Student: Which surface of the target, a CBS domain-containing protein, does this nanobody cover?

Tutor: Acidic helices with an exposed tryptophan, and neighbouring loops carrying a histidine and a proline. Every structure and binding verdict here comes from calculation, with nothing measured.

Student: Here is the target: MHVRDIMITDVVSCSVAEPLQTAVGKMLDAGVGSVIVTREGNPTGIVTETDVLWEGYDTGRCFENISVEEAMSHPLVTIAPDRTVQSASRKMIDDGIKKLAVVDGLDLVGIITLTDLVSHEDDLLDQAHREEAQRLDWEL

And the starting nanobody: QVQLVESGGGLVRTGGSLRLSCAASGSSDRIRSTKWYRQAPGLQREWIATIAVEGEDLYASSVEGRFTGSRENEETVYLYLNNLEPEDTAVYYCEVSPYGSSRKYWGQGTQVTVSS

Structure prediction before any mutation:
């Protein structure tokens, strides 16, 4: 099973030059917890809900006055679509992250999340899978 | 507990150069990036650079071409300030973003003063 088989292909993204308010608007409109950031079409970072919380907490600035380039998590951690699901899981564990951008050459082609891995594994596995998901949520 | 110490600030004439350093200690998490900010009196904090452990470093347009970051190791980052102008006068701060953590850490800042 490969990353391309379970990745989400309808990736929500914004440009590095845009205000954080645009990224937040996209999160709310699409119901997603993160937005991939591109520079001249190239994936360069990610804005997460936690990144947004930190900007509000630290600065008190309006989101329209904070650039996505300032606020994003960088560098972007990526994986190729032809890599195995096990490789994606390993990379998430090794880097302590829950989301990977799927990049084919220079093209952003998808996003894969720990939740997607856990949910897809649930088609093949039972209760131990659900316990892993609960532990990951609790760690936040 | 991560502690950050900025240093290398000082008084310099227009056209001069300085090297700032950011030293992080006490982190159990791997460092993802170090960001540089500056704040002049009465102004809002301005992001100026992101120096990544891997990948491309990023610079704000206001300093691109004049400021250059480098990483000595995971814990220590430099910012080379070249062709300084009076408008660059500010307190310079670093911020560390570890992998696997949403927690961000700030230093106390180092003053850079550029005289005409």
């Amino acid at each position: 099973m490969h990353v391309r088989d379970i990745m989400i292909t309808d990736v929500v993204s914004c440009s590095v030059a845009e205000p954080l308010q645009t990224a937040v608007g996209k999160m709310l409109d699409a119901g997603v917890g993160s937005v991939i950031v591109t520079r001249e079409g190239n994936p360069t970072g990610i804005v997460t809900e936690t990144d947004v919380l930190w900007e509000g907490y630290d600065t008190g600035r309006c989101f329209e006055n904070i650039s996505v380039e300032e606020a994003m998590s960088h560098p972007l951690v990526t994986i190729a679509p032809d890599r195995t699901v096990q490789s994606a899981s390993r990379k998430m564990i090794d880097d302590g992250i829950k989301k990977l951008a799927v990049v084919d050459g220079l093209d952003l082609v998808g996003i894969i999340t720990l939740t997607d891995l856990v949910s897809h594994e649930d088609d093949l596995l039972d209760q131990a899978h659900r316990e892993e998901a609960q532990r990951l949520d609790w760690e936040l | 507990q991560v502690q950050l110490v900025e240093s290398g600030g000082g008084l310099v004439r227009t056209g001069g150069s300085l090297r700032l350093s950011c030293a992080a200690s006490g982190s159990s998490d791997r460092i993802r990036s170090t960001k540089w900010y500056r704040q002049a009196p009465g102004l809002q904090r301005e992001w100026i650079a992101t120096i990544a452990v891997e990948g491309e470093d990023l610079y704000a347009s206001s300093v691109e071409g004049r400021f250059t970051g480098s990483r000595e190791n995971e814990e220590t980052v430099y910012l080379y300030l070249n062709n300084l102008e009076p408008e660059d006068t500010a307190v310079y701060y670093c911020e560390v973003s570890p992998y696997g953590s949403s927690r961000k850490y700030w230093g106390q800042g180092t003053q850079v003063t550029v005289s005409s």

Tutor: Numbering is sequential along each chain, with no antibody scheme. Substitutions are always in the binder, and each variant is compared with the parent, the best design so far.

Student: What does Glu54→Asp do in CDR2?

Tutor: It is predicted to be tolerated, and the parent stays. Either acid only grazes target Pro75. Binder Gly100 gains a backbone hydrogen bond with target Asp95, without evident benefit.

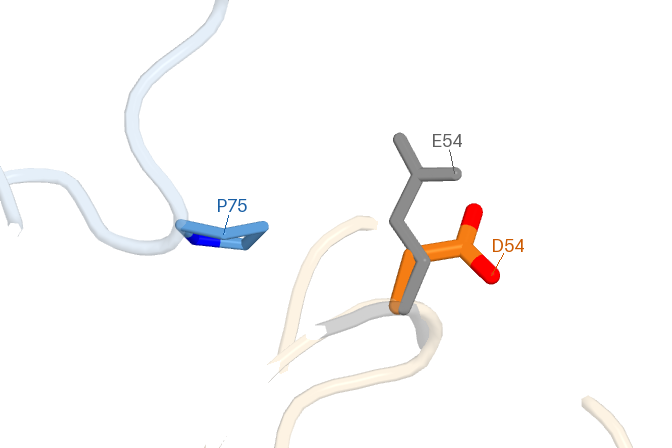
Glu54→Asp beside target Pro75, with the old side chain gray, the new one orange and target residues blue. In every panel, a dashed line is a polar contact in that particular model; a bond that most other predictions lack is treated as absent in the text.

Student: And Glu56→Asp in CDR2, with Tyr99→Phe and Lys104→Arg in CDR3?

Tutor: Predicted affinity is higher, so this becomes the parent. Lys104 only rested against target Trp54. Arginine keeps that contact, adds salt bridges to target Asp51 and Glu55, and hydrogen-bonds to the target's Ala71 backbone. Its broad guanidinium group can serve several partners at once.

Binder Phe99 packs against target Val77 and Asp95, which tyrosine hardly reached. Binder Asp56 loses the salt bridge to target Arg39 but keeps a backbone hydrogen bond with target His74. Binder Val53 also meets target Pro75, and the Gly100 backbone bond appears. No single substitution can take the credit.

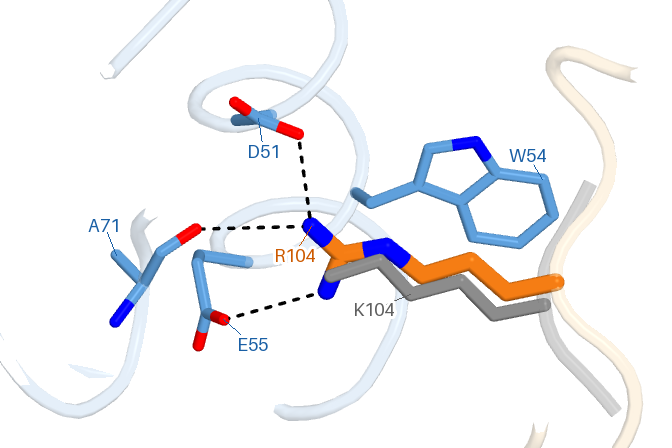
Lys104→Arg with target Asp51, Trp54, Glu55 and Ala71.

Student: What about Ser33→Gly in CDR1, with Arg103→Trp and Arg104→Leu in CDR3?

Tutor: That variant is far less likely to bind, by the model, and is dropped. In the parent, Ser33 brushes target His74, both arginines lie against target Trp54, and Arg104 bridges the acids. The variant has no reliable predicted placement, so I can't describe new contacts or apportion blame.

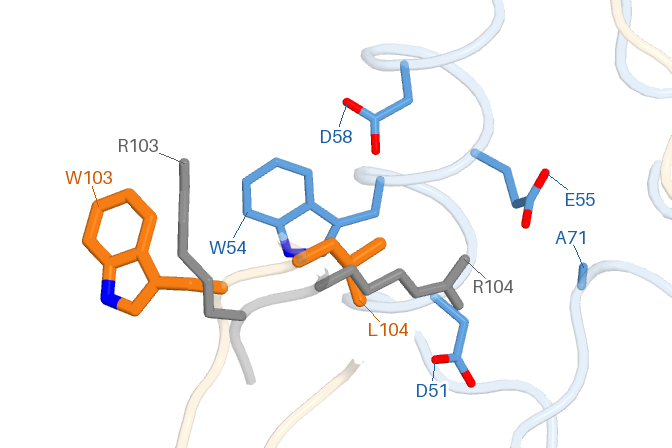
Arg104→Leu and Arg103→Trp with target Asp51, Trp54, Glu55, Asp58 and Ala71.

Student: Arg32→Thr, in CDR1?

Tutor: It is predicted to destabilize the complex greatly, and is discarded. Arginine lies along target Ser73 and His74 and hydrogen-bonds to the Pro75 backbone. Threonine scarcely reaches Pro75, and the binder's Val53 and Gly100 contacts vanish too. The long side chain probably anchors this loop.

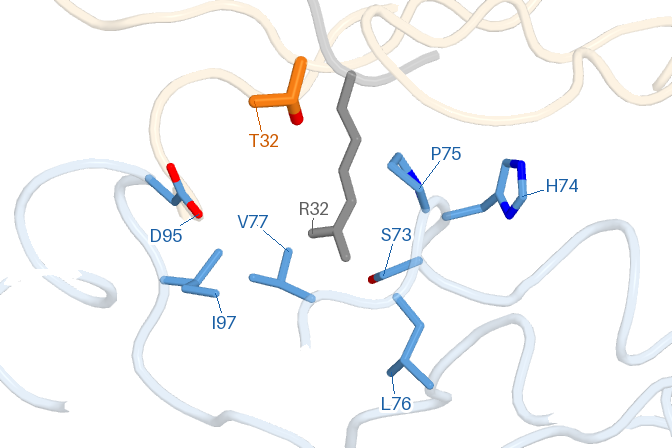
Arg32→Thr with target Ser73, His74, Pro75, Leu76, Val77, Asp95 and Ile97.

Student: Arg104→Leu by itself?

Tutor: Predicted affinity is lower, so arginine stays. Leucine still touches target Trp54 but cannot bond with Asp51, Glu55 or the Ala71 backbone. Binder Val53 and Phe99 lose some packing too. Covering the tryptophan seems insufficient here. The decline is smaller than with the triple substitution, suggesting its other changes added harm.

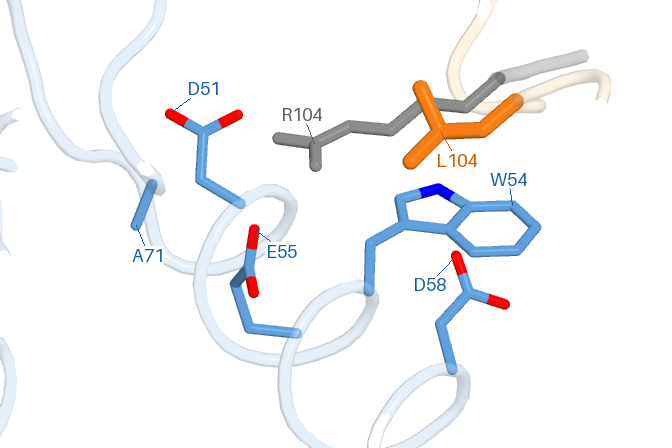
Arg104→Leu with target Asp51, Trp54, Glu55, Asp58 and Ala71.

Student: How does Ile31→Val fare in CDR1?

Tutor: Predicted binding is about the same, leaving the parent in place. Neither residue touches the target consistently. Binder Val53 slips off target Pro75 at no apparent cost.

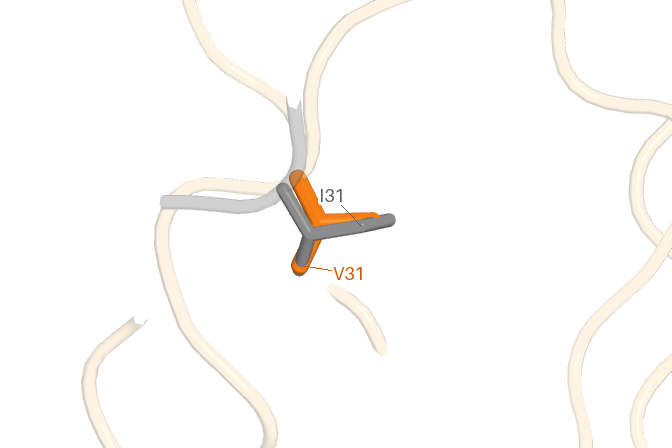
Ile31→Val, with no target residue near enough to draw.

Student: Arg103→Thr, in CDR3?

Tutor: It is predicted to be tolerated, though it isn't adopted. Threonine packs against target Trp54 as arginine did, so this position apparently needs neither length nor charge.

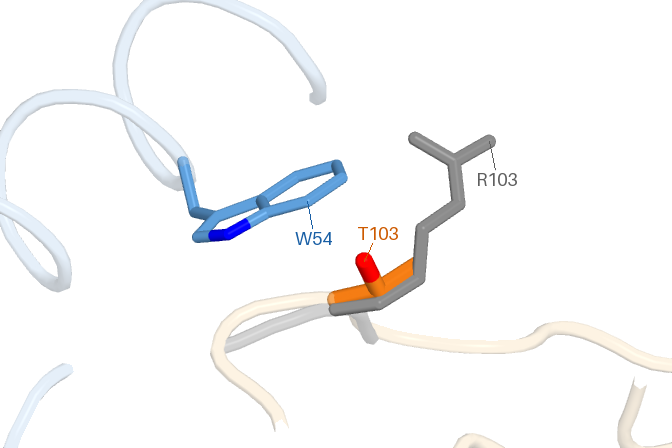
Arg103→Thr beside target Trp54.

Student: And Ser102→Met next door?

Tutor: The model finds it about as likely to bind, so serine remains. Methionine adds packing against target Thr50 without a clear return. The hydrogen bond to target Trp54 comes from the binder's backbone and survives.

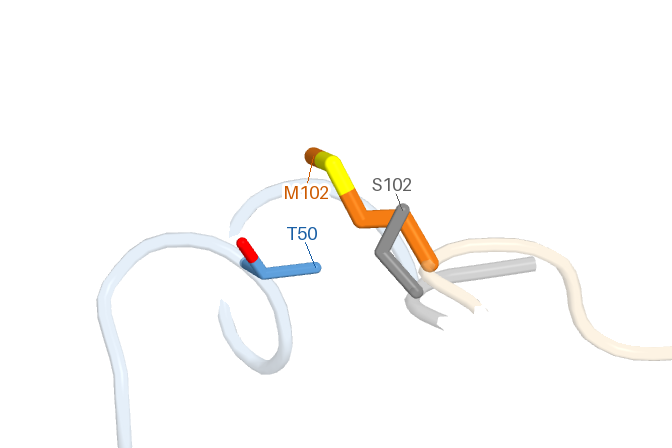
Ser102→Met beside target Thr50.

Student: What happens with Glu54→Asn in CDR2?

Tutor: This is predicted to stabilize the complex, and it becomes the parent. Asparagine settles against target Pro75, which glutamate only grazed. Binder Asp56 gains packing on target His74, while Phe99 leaves target Val77. The similarly sized aspartate gave no gain on the earlier parent, so a neutral amide may sit more comfortably than a charge against proline's nonpolar ring.

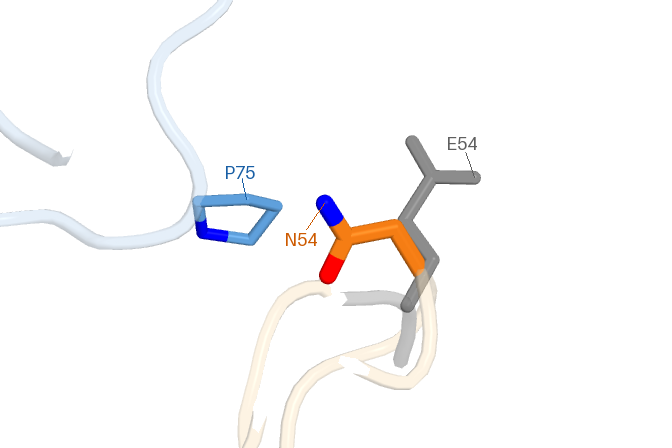
Glu54→Asn beside target Pro75.

Student: Asp29→Phe, Val53→Ser and Ser101→Asp, one in each CDR?

Tutor: Together they leave predicted affinity essentially unchanged, and none is kept. Binder positions 29 and 101 have no lasting target contact before or after. Serine at 53 largely gives up valine's packing on target Pro75.

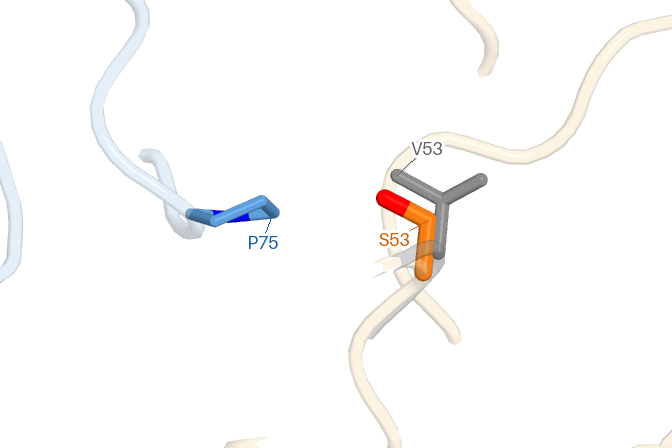
Val53→Ser, one of the combined substitutions, beside target Pro75.

Student: Ser28→Thr, in CDR1?

Tutor: It is predicted to be tolerated, with no change of parent. Neither side chain engages the target steadily, so the extra methyl probably has nothing to offer.

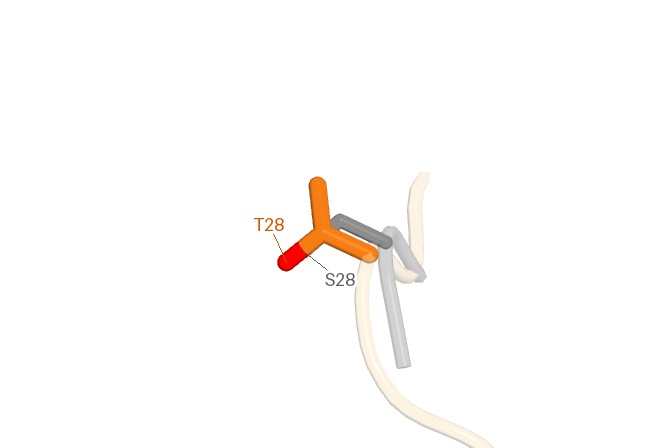
Ser28→Thr, with no target residue within drawing range.

Student: What does Val53→Ser do alone?

Tutor: Predicted affinity holds level, and valine stays. Serine again only skims target Pro75, suggesting that valine's packing there contributes little.

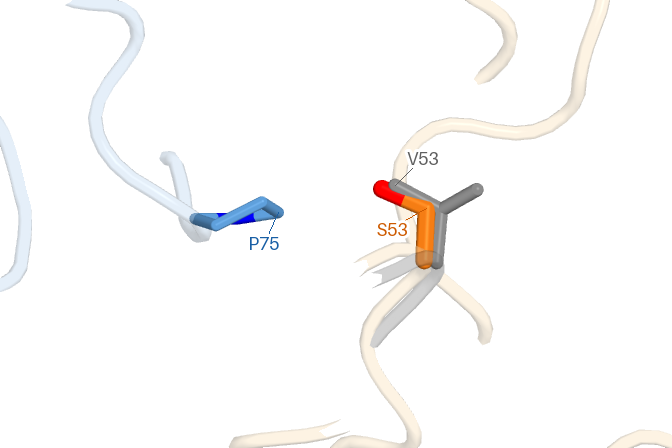
Val53→Ser beside target Pro75.

Student: Ser102→Pro, in CDR3?

Tutor: It is predicted neither to stabilize nor to destabilize the complex, so the parent stands. The backbone hydrogen bond to target Trp54 persists. Proline has no backbone NH to donate, so that bond presumably uses its carbonyl.

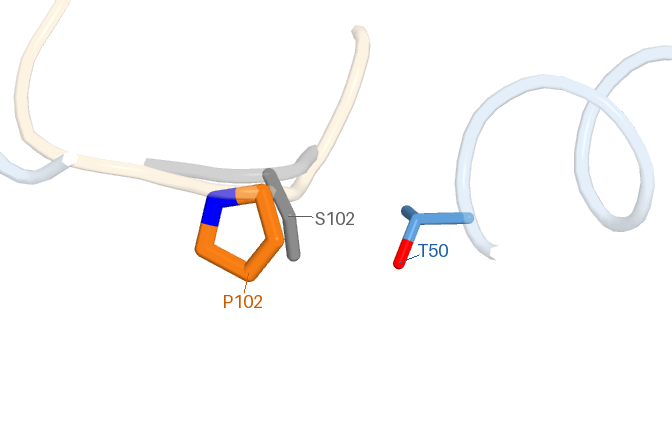
Ser102→Pro near target Thr50.

Student: How about Phe99→Ile, Gly100→Ser and Arg104→Lys, all in CDR3?

Tutor: The combination is predicted to be damaging and is set aside. Isoleucine keeps phenylalanine's contact with target Asp95. Serine loses glycine's backbone bond to that residue and touches target Gly96 instead. Lysine retains Trp54 packing but, despite its charge, loses the target's Asp51, Glu55 and Ala71. Meanwhile, binder Arg32 replaces Val53 in packing against target Pro75. The losses at 104 resemble leucine's and may explain the decline, but this variant doesn't isolate them.

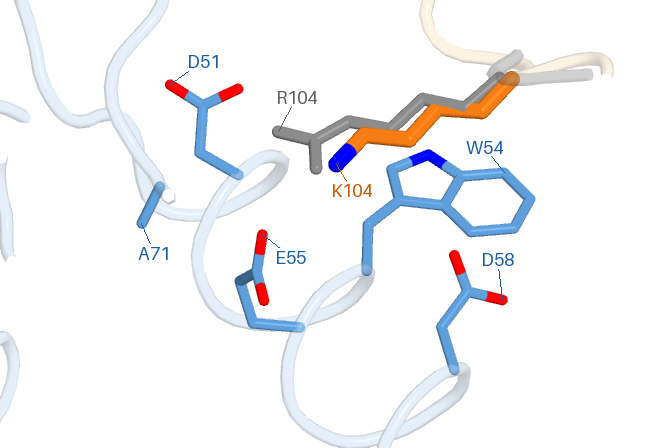
Arg104→Lys with target Asp51, Trp54, Glu55, Asp58 and Ala71.

Student: Asp57→Asn, in CDR2?

Tutor: By the model, binding is about equally likely, and aspartate is retained. Neither residue holds a target contact, which may be why removing this charge matters little.

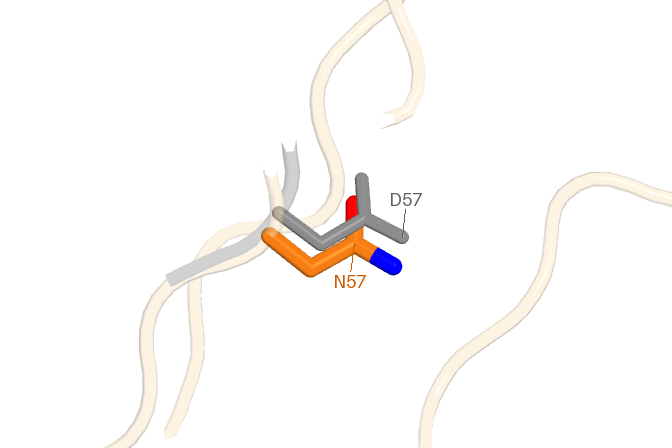
Asp57→Asn, with no target residue close enough to show.

Student: And Ser33→Leu in CDR1?

Tutor: Predicted affinity is far lower, so serine stays. In this parent it hydrogen-bonds to the backbone of target His74, which leucine hardly touches. Binder Arg32 loses its bond to target Pro75, and binder Val53 and Asp56 lose packing, although Lys35 gains a bond to the target's Ala71 backbone. Leucine lacks the hydroxyl, and its bulk probably pushes the target loop away.

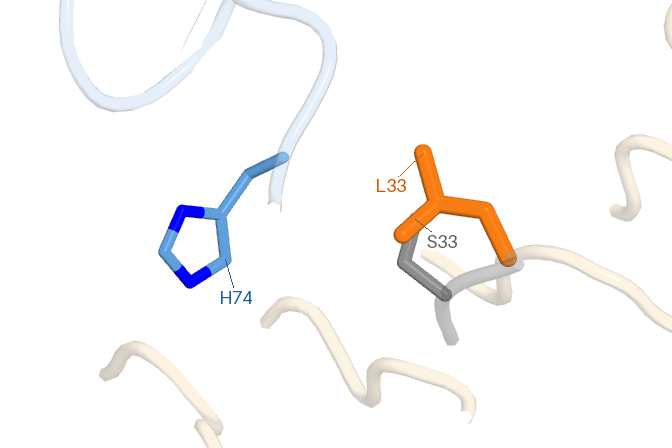
Ser33→Leu beside target His74.

Student: Which design comes out best?

Tutor: The one carrying Glu54→Asn, Glu56→Asp, Tyr99→Phe and Lys104→Arg. Its predicted affinity is far higher than at the start, with moderate confidence in the modelled interface.

Its sequence is: QVQLVESGGGLVRTGGSLRLSCAASGSSDRIRSTKWYRQAPGLQREWIATIAVNGDDLYASSVEGRFTGSRENEETVYLYLNNLEPEDTAVYYCEVSPFGSSRRYWGQGTQVTVSS

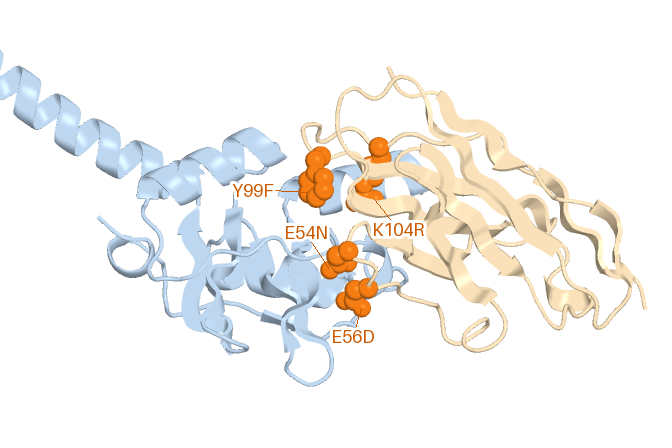
The whole final complex, with the target pale blue, the binder pale orange and side chains differing from the start as orange spheres.

Student: So what does this target want from a binder?

Tutor: The predictions favor two anchors. One is arginine at binder position 104, lying against target Trp54 while bonding to Asp51, Glu55 and the Ala71 backbone. The other grips the target's His74–Pro75 loop through a long Arg32 and a small, polar Ser33, helped by neutral Asn54.

Binder Arg30 pairs with target Asp95, and binder Lys35, Tyr37 and Trp47 meet the target around Glu70, but these were never varied. Binder positions 28, 31, 53, 57, 102 and 103 accept the substitutions tried, without predicted gain. The predictions argue against shortening Arg32, putting bulk at 33, or leaving 104 unable to engage the target's acids.